User: The target is an N-acetyltransferase from Flavobacteriales.

Target sequence: MKLVEAVDPVTKNDWMRLPWSIYRNDPNWIPHLKQDVEKVFDPEKNKLLKEGKAIRWVLYDDAGKTIGRIAAFINPKTANTEKQPTGGVGFFECINDQAAANLLFDAGRDWLKAQGMEAMDGPVNLGDRNMFWGLLIRNFTDAPIYGTNYNPEYYVALFEGYGFQVWFNQLFFA

Starting minibinder: MFYIIFKKKNDKAFTEEEIEKLKKEFVKAVLKAGGDDEDVEELLKKKDFKYKAFLHYRLKPPFN

Predicted structure:
Amino acid sequence: MKLVEAVDPVTKNDWMRLPWSIYRNDPNWIPHLKQDVEKVFDPEKNKLLKEGKAIRWVLYDDAGKTIGRIAAFINPKTANTEKQPTGGVGFFECINDQAAANLLFDAGRDWLKAQGMEAMDGPVNLGDRNMFWGLLIRNFTDAPIYGTNYNPEYYVALFEGYGFQVWFNQLFFA
Amino acid sequence: MFYIIFKKKNDKAFTEEEIEKLKKEFVKAVLKAGGDDEDVEELLKKKDFKYKAFLHYRLKPPFN
């Protein structure tokens, strides 16, 4: 497995397109608009990037197939509001392989640690308060609620297998 | 689109009892916003109100 920062057009495209592979046979998945995801990482469109930071990685298997992605964030408004400086990870997509997930989480953790963060939240984004947050655990077959995350059930085991602990639970009614 | 978000700041999932209570609170807010005086319990019998549940995780210190 090879972890690569997504900085050039090829790796950025591989990062963006991974969900079409992960969810190929999932009739309940509806993709987010590409521009809604792209703007999170565009300094001209996301004002939080003026003082905050974001990074993206893509993971390839030995055959060069895209098998994982992650982003990491430092939000300047929230990183230092708690006892521990806290960064975040999000846009997580991965095959059902704990070793692959651990490489992605290691990248986020190490990048955050190098910048003085002491804790890591996920899934989060750098932007609008209710978009791209959390792991879905109930009502996978109901119609999507705009801007909310969708994921396979196995992502819970990937997060907890790395050592993440539930920080809070959220119900979203619409 | 009208929506409400509820958070529970601990490691325990919302119980079925808690979910039903919060669903009633959401329905009350919907009825109030629409100026409708229909009974909350009767509306819940007729209509499926969508909700989704999410976990938010933290990896705590030490980063090892």
């Amino acid at each position: 497995m090879k972890l690569v920062e997504a900085v050039d057009p090829v790796t950025k495209n591989d990062w963006m397109r991974l969900p079409w592979s992960i969810y190929r046979n999932d009739p309940n998945w509806i993709p987010h608009l590409k521009q809604d995801v792209e703007k999170v990482f565009d300094p001209e469109k996301n004002k939080l990037l003026k003082e905050g930071k974001a990074i993206r990685w893509v993971l390839y298997d030995d055959a060069g197939k895209t098998i994982g992605r992650i982003a990491a964030f430092i939000n300047p408004k929230t990183a230092n509001t708690e006892k521990q400086p806290t960064g975040g990870v999000g846009f997580f997509e991965c095959i059902n392989d704990q070793a692959a997930a651990n490489l992605l989480f290691d990248a986020g953790r190490d990048w955050l640690k190098a910048q003085g963060m002491e804790a890591m939240d996920g899934p989060v984004n750098l932007g609008d308060r209710n978009m791209f947050w959390g792991l879905l655990i109930r009502n996978f077959t109901d119609a999507p609620i705009y801007g909310t995350n969708y994921n396979p059930e196995y992502y819970v085991a990937l997060f907890e297998g790395y050592g993440f602990q539930v920080w809070f639970n959220q119900l979203f009614f619409a | 689109m009208f929506y409400i978000i509820f958070k529970k700041k601990n490691d325990k999932a919302f119980t079925e009892e808690e979910i039903e209570k919060l669903k009633k609170e959401f329905v009350k807010a919907v009825l109030k916003a629409g100026g409708d005086d229909e009974d909350v319990e009767e509306l819940l019998k007729k209509k499926d109100f969508k909700y989704k549940a999410f976990l938010h995780y933290r990896l705590k210190p030490p980063f090892n």

Model: All structures and effects on binding here are computed predictions, not measurements.

User: Binder E16 forms a salt bridge with target R138, while binder Y57 lies among target L135, F159 and F164 and hydrogen-bonds to E160. How do the replacements E16->K and Y57->G change binding?

Model: They erode predicted binding, so the starting design remains the current lead. K16 finds no lasting partner, and G57 keeps only a backbone bond to target G122. Emptying a hydrophobic pocket and placing a positive charge near arginine may both contribute.

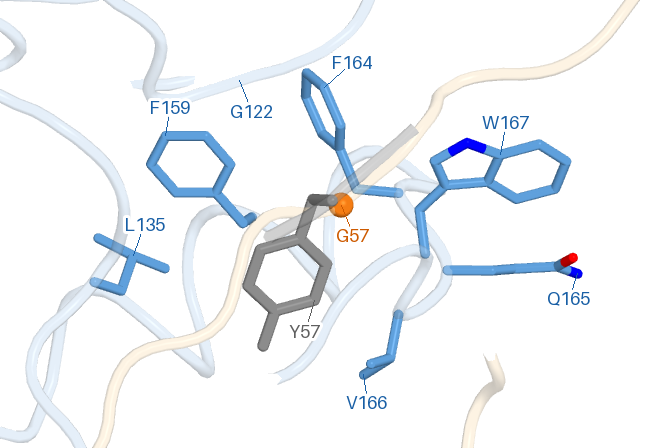
Y57->G near target G122, L135, F159 and F164, with the old side chain gray, the new residue orange and the target blue. Only one of the repeated predictions is pictured each time, with dashes for its possible hydrogen bonds; some don't hold up in repeat predictions, and the text doesn't count them.

User: Binder F6 and L22 both rest against target F173. Do F6->I and L22->Y do anything to binding?

Model: Not really; they are predicted to be neutral, and neither is kept. Both new residues still reach target F173, and I6 also meets target L171, which probably preserves the hydrophobic cover.

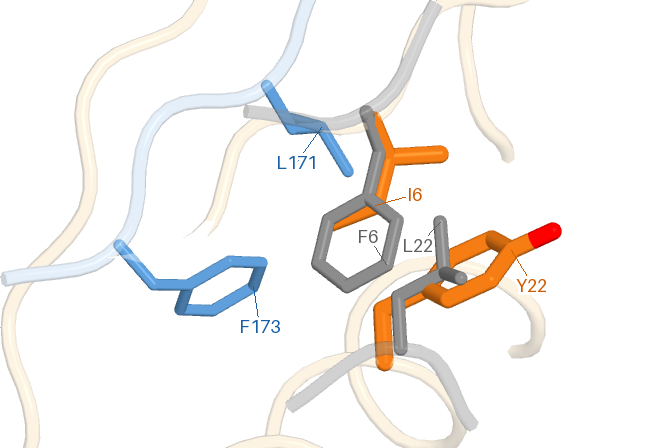
F6->I and L22->Y beside target L171 and F173.

User: Binder E16 pairs with target R138, and the backbone of binder N64 bonds to target R109. Does a design with E16->Q and N64->Q bind more tightly or more loosely than the current lead?

Model: Neither; it is expected to bind about as well, so the lead stands. Each glutamine only grazes its arginine, suggesting that neither original interaction is essential.

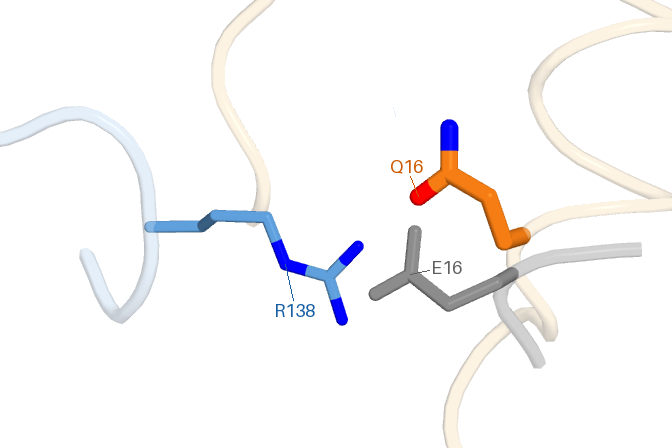
E16->Q beside target R138.

User: The backbones of binder N10 and N64 bond to target N169 and R109, respectively. Do N10->F and N64->D improve binding?

Model: No, modelled binding is worse, and both are dropped. F10 keeps its bond and adds packing and a backbone bond with target W167, while D64 hardly reaches target R109. These contacts don't readily explain the decline.

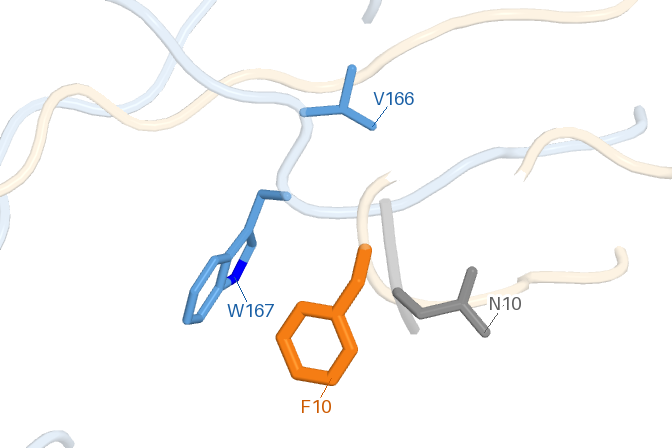
N10->F near target V166 and W167.

User: Binder F6 touches target F173, and binder N10 bonds to target N169. How does binding shift, if at all, with F6->M and N10->D?

Model: It shifts downward in the prediction, leaving the lead unchanged. Both positions retain their backbone bonds, but M6 loses target F173. Flexible methionine may cover that ring less well than phenylalanine or isoleucine, though D10 could also contribute.

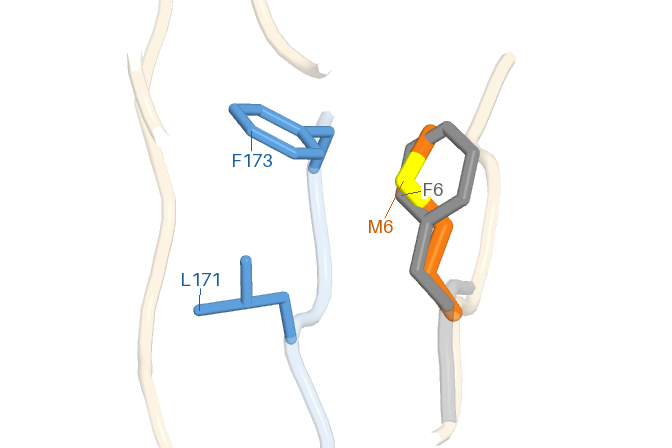
F6->M beside target L171 and F173.

User: Binder I19 leans on target L171, and binder Y57 fills the pocket by target F159 and E160. Briefly, what do I19->K and Y57->M do to binding?

Model: They sharply erode predicted binding and are discarded. K19 only brushes target L171 and F173. M57 keeps most pocket contacts but loses target E160. A charge beside a hydrophobic patch and the missing tyrosine hydroxyl are both plausible costs.

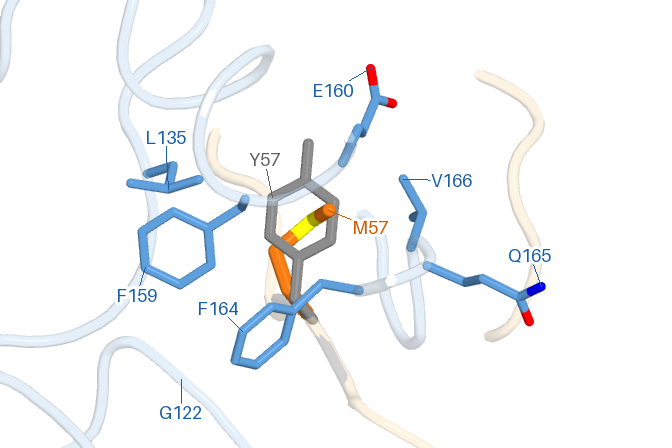
Y57->M among target L135, F159, E160 and F164.

User: Binder E16 pairs with target R138. Binder K52 lies along target L136, P144 and I145, bonding to the backbones of N139 and D142. Do E16->D and K52->V have any effect?

Model: Very little is predicted, so the lead stays. D16 preserves the salt bridge, and V52 sits against target L136, D142 and F172. That packing may offset the loss of lysine's side-chain hydrogen bonds.

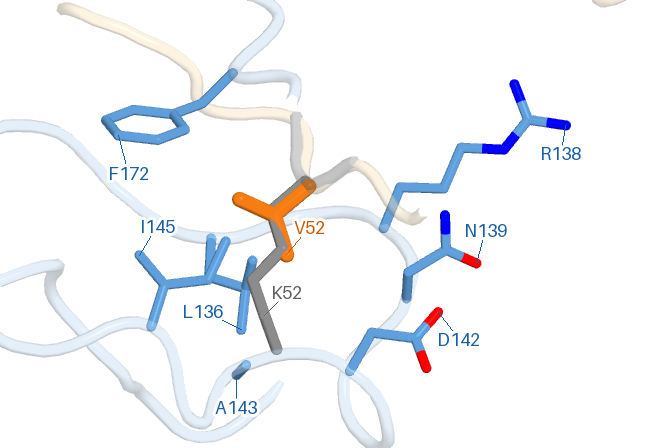
K52->V near target L136, D142 and F172.

User: With binder F6 on target F173 and binder E16 paired with target R138, do F6->M and E16->S make binding tighter or looser?

Model: Much looser, by prediction, and neither is kept. M6 again loses target F173, S16 has no stable contact, and binder Y51 loses its hydrogen bond to target R138. Since E16->Q is tolerated, the missing salt bridge alone is an unlikely explanation; the losses may compound.

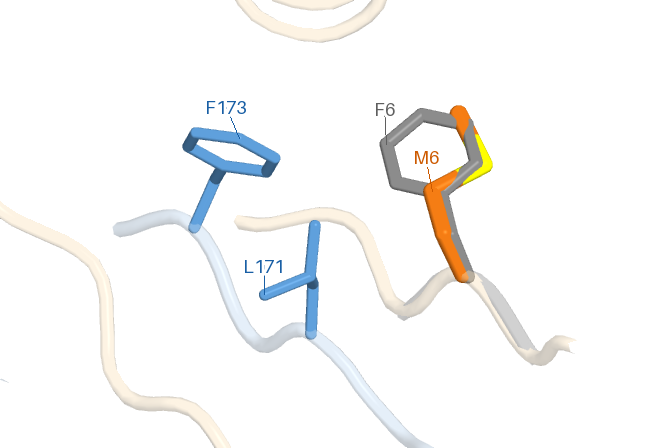
F6->M with target L171 and F173.

User: Binder F26 touches target F173 and A174, and binder A53 tucks against target I137 and R138. Is binding better with F26->M and A53->T?

Model: No, computed binding is far worse, so the lead holds. M26 loses target A174, while T53 keeps its backbone bond but trades packing against target I137 for L171. Branched threonine may crowd a strand position suited to alanine, although its effect isn't isolated.

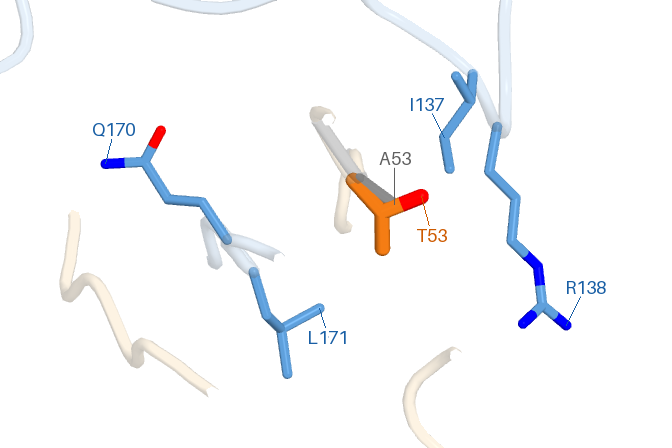
A53->T among target I137, R138 and L171.

User: Binder K8 makes a backbone bond with target N169. Binder Y51 hydrogen-bonds to target R138 and touches L171 and F173. Which way does binding move with K8->Q and Y51->F?

Model: Predicted binding moves down, and both are set aside. Q8 keeps the backbone bond, but F51 loses the hydrogen bond to target R138 and the contact with L171. Reduced packing or the removal of lysine's charge could be responsible.

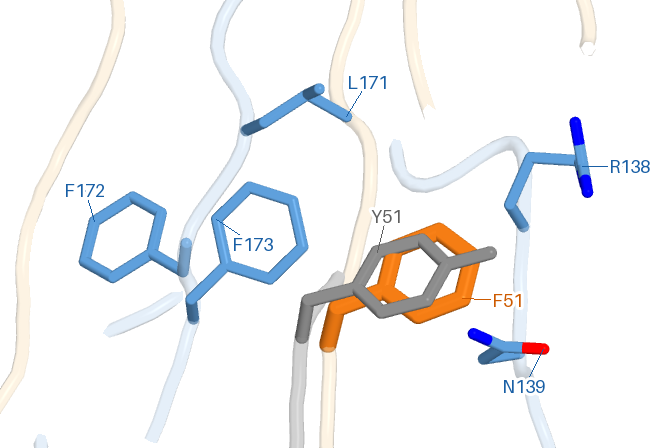
Y51->F near target R138, N139, L171 and F173.

User: Binder K9 skims target W167 and F168, while binder F26 covers target F173 and A174. How do K9->L and F26->Y change binding?

Model: They leave modelled binding about as it is and aren't adopted. L9 settles against target F168 without evident benefit. Y26 keeps both contacts, probably because it retains the aromatic ring.

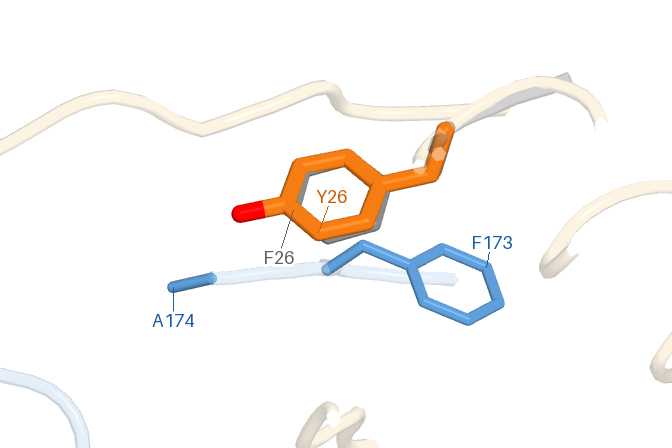
F26->Y beside target F173 and A174.

User: Binder Y3 rests on target F172 and A174, and binder A13 scarcely meets target N169. Do Y3->I and A13->S affect binding at all?

Model: Yes, they are predicted to weaken it, so the lead remains. S13 stays marginal, while I3 makes only glancing contacts. The shorter side chain probably cannot match the ring's reach.

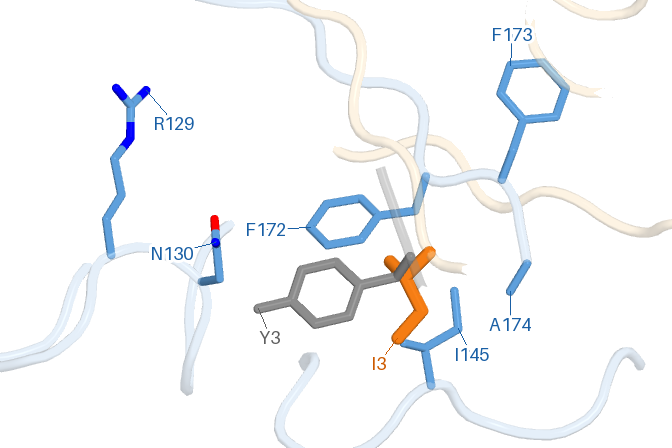
Y3->I near target I145, F172 and A174.

User: Binder F54 contacts target G134, L135, L136, T148 and N149, and binder L55 contacts target I137 and V166. Is a design with F54->L and L55->V tighter or looser than the current lead?

Model: It is expected to be looser and is dropped. V55 keeps leucine's partners, but L54 loses target T148 and N149 while gaining Q170. Backbone pairing survives, so poorer filling of the ring's space seems the likelier cause.

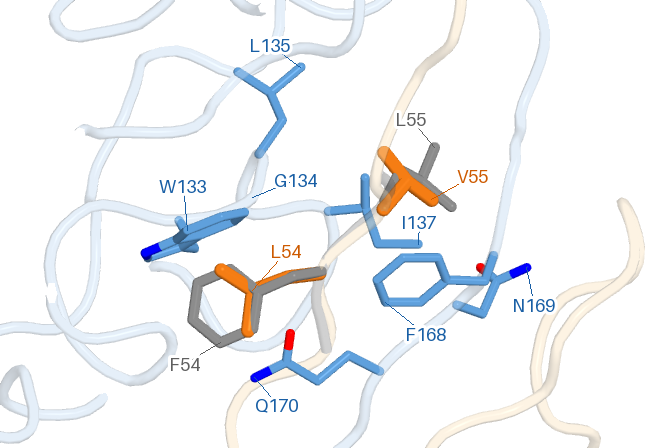
F54->L and L55->V near target G134, L135, I137 and Q170.

User: Binder K8 pairs with the backbone of target N169, and binder I19 touches target L171. Do K8->E and I19->L help?

Model: No, predicted binding falls steeply, and neither is kept. E8 retains its bond, and L19 touches target R138 as well as L171. However, binder K7, F14 and Y51 lose interactions with target F168, Q170 and R138, respectively. The reversed charge or altered shape may unsettle these neighbours.

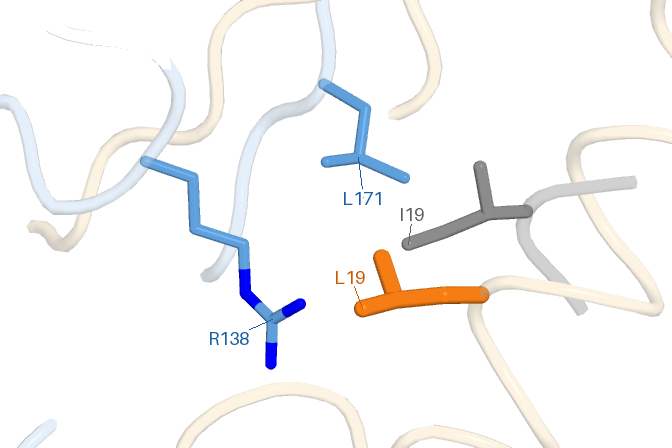
I19->L beside target R138 and L171.

User: Binder Y3 lies on target F172 and A174, and binder K9 grazes target W167 and F168. Does binding shift with Y3->F and K9->R?

Model: It hardly shifts in the prediction, so the lead is unchanged. F3 keeps both contacts and adds target N130, while R9 reaches target F168. The ring at binder position 3 seems to matter more than its hydroxyl.

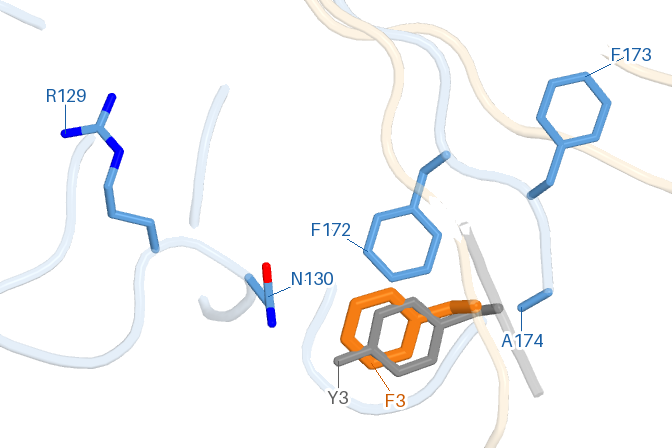
Y3->F near target N130, F172 and A174.

User: Binder I4 pairs with the backbone of target F173, and binder I5 touches target N130, Q170 and F172. What do I4->M and I5->T do to binding?

Model: They boost predicted binding, and this design becomes the current lead. M4 keeps the backbone bond. T5 still touches target F172 and now hydrogen-bonds to Q170 and the backbone of L171. Threonine probably helps by adding a hydroxyl while keeping the branching that suits a strand, though M4 may share the credit.

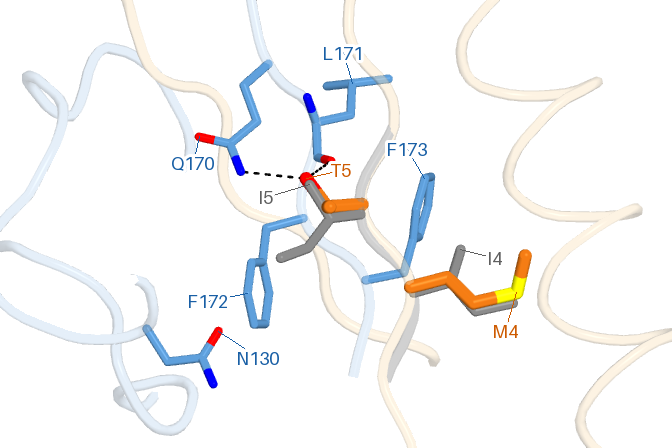
I5->T and I4->M along target Q170, L171, F172 and F173.

User: In this lead, binder K50 makes a backbone bond with target A174. Binder Y51 bonds to target R138 and N139 and touches L171 and F173. Do K50->R and Y51->P make any difference?

Model: Yes, they strengthen modelled binding, and both are kept. R50 gives up target A174 for hydrogen bonds to N139 and T141 and a salt bridge with D142. P51 loses tyrosine's bonds but still covers target L171 and F173, and binder A53 gains a backbone bond with target R138. Proline may shape the binder's loop so that arginine reaches these polar partners, but neither replacement is tested alone.

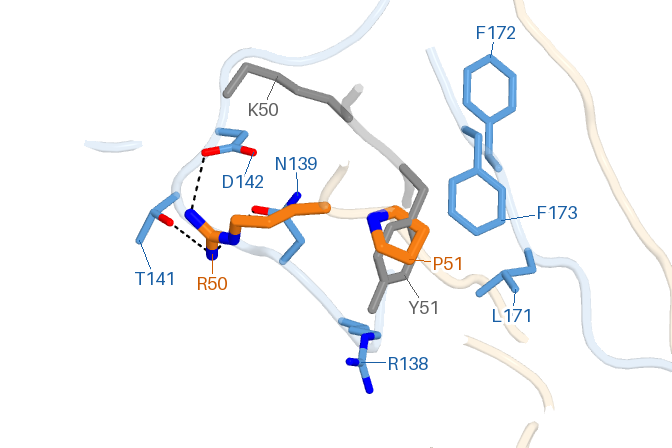
Y51->P and K50->R near target N139, T141, D142, L171 and F173.

User: Which design comes out best overall?

Model: The one carrying I4->M, I5->T, K50->R and Y51->P. It is predicted to bind far better than the starting design, with a confidently modelled interface.

Final sequence: MFYMTFKKKNDKAFTEEEIEKLKKEFVKAVLKAGGDDEDVEELLKKKDFRPKAFLHYRLKPPFN

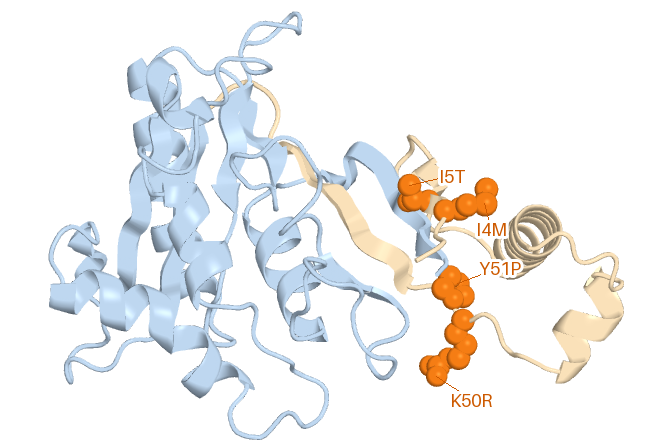
The whole final complex, with the target pale blue, the binder pale orange and the side chains that differ from the start as orange spheres.

User: What does this target want from a binder?

Model: The predictions favor two binder strands, around positions 4 to 8 and 52 to 59, whose backbones pair with the target's. Along the second, they favor a small A53 and large aromatics at F54 and Y57, the latter offering a hydroxyl to target E160.

Target L171 and F173 suit hydrophobic cover from binder positions 6, 19, 22, 26 and 51, while target F172 and A174 suit a ring at binder position 3. Both predicted gains come with new polar contacts: binder T5, introduced with M4, reaches target Q170, and binder R50, introduced with P51, reaches target N139, T141 and D142. Binder positions 9, 16 and 52 tolerate some variation.

The predictions disfavor designs that remove the rings at binder positions 3, 26, 54 or 57, enlarge A53, put methionine at 6, or replace K8, N10 or I19. Each of these cautions comes from paired replacements, so blame on any one residue remains an inference.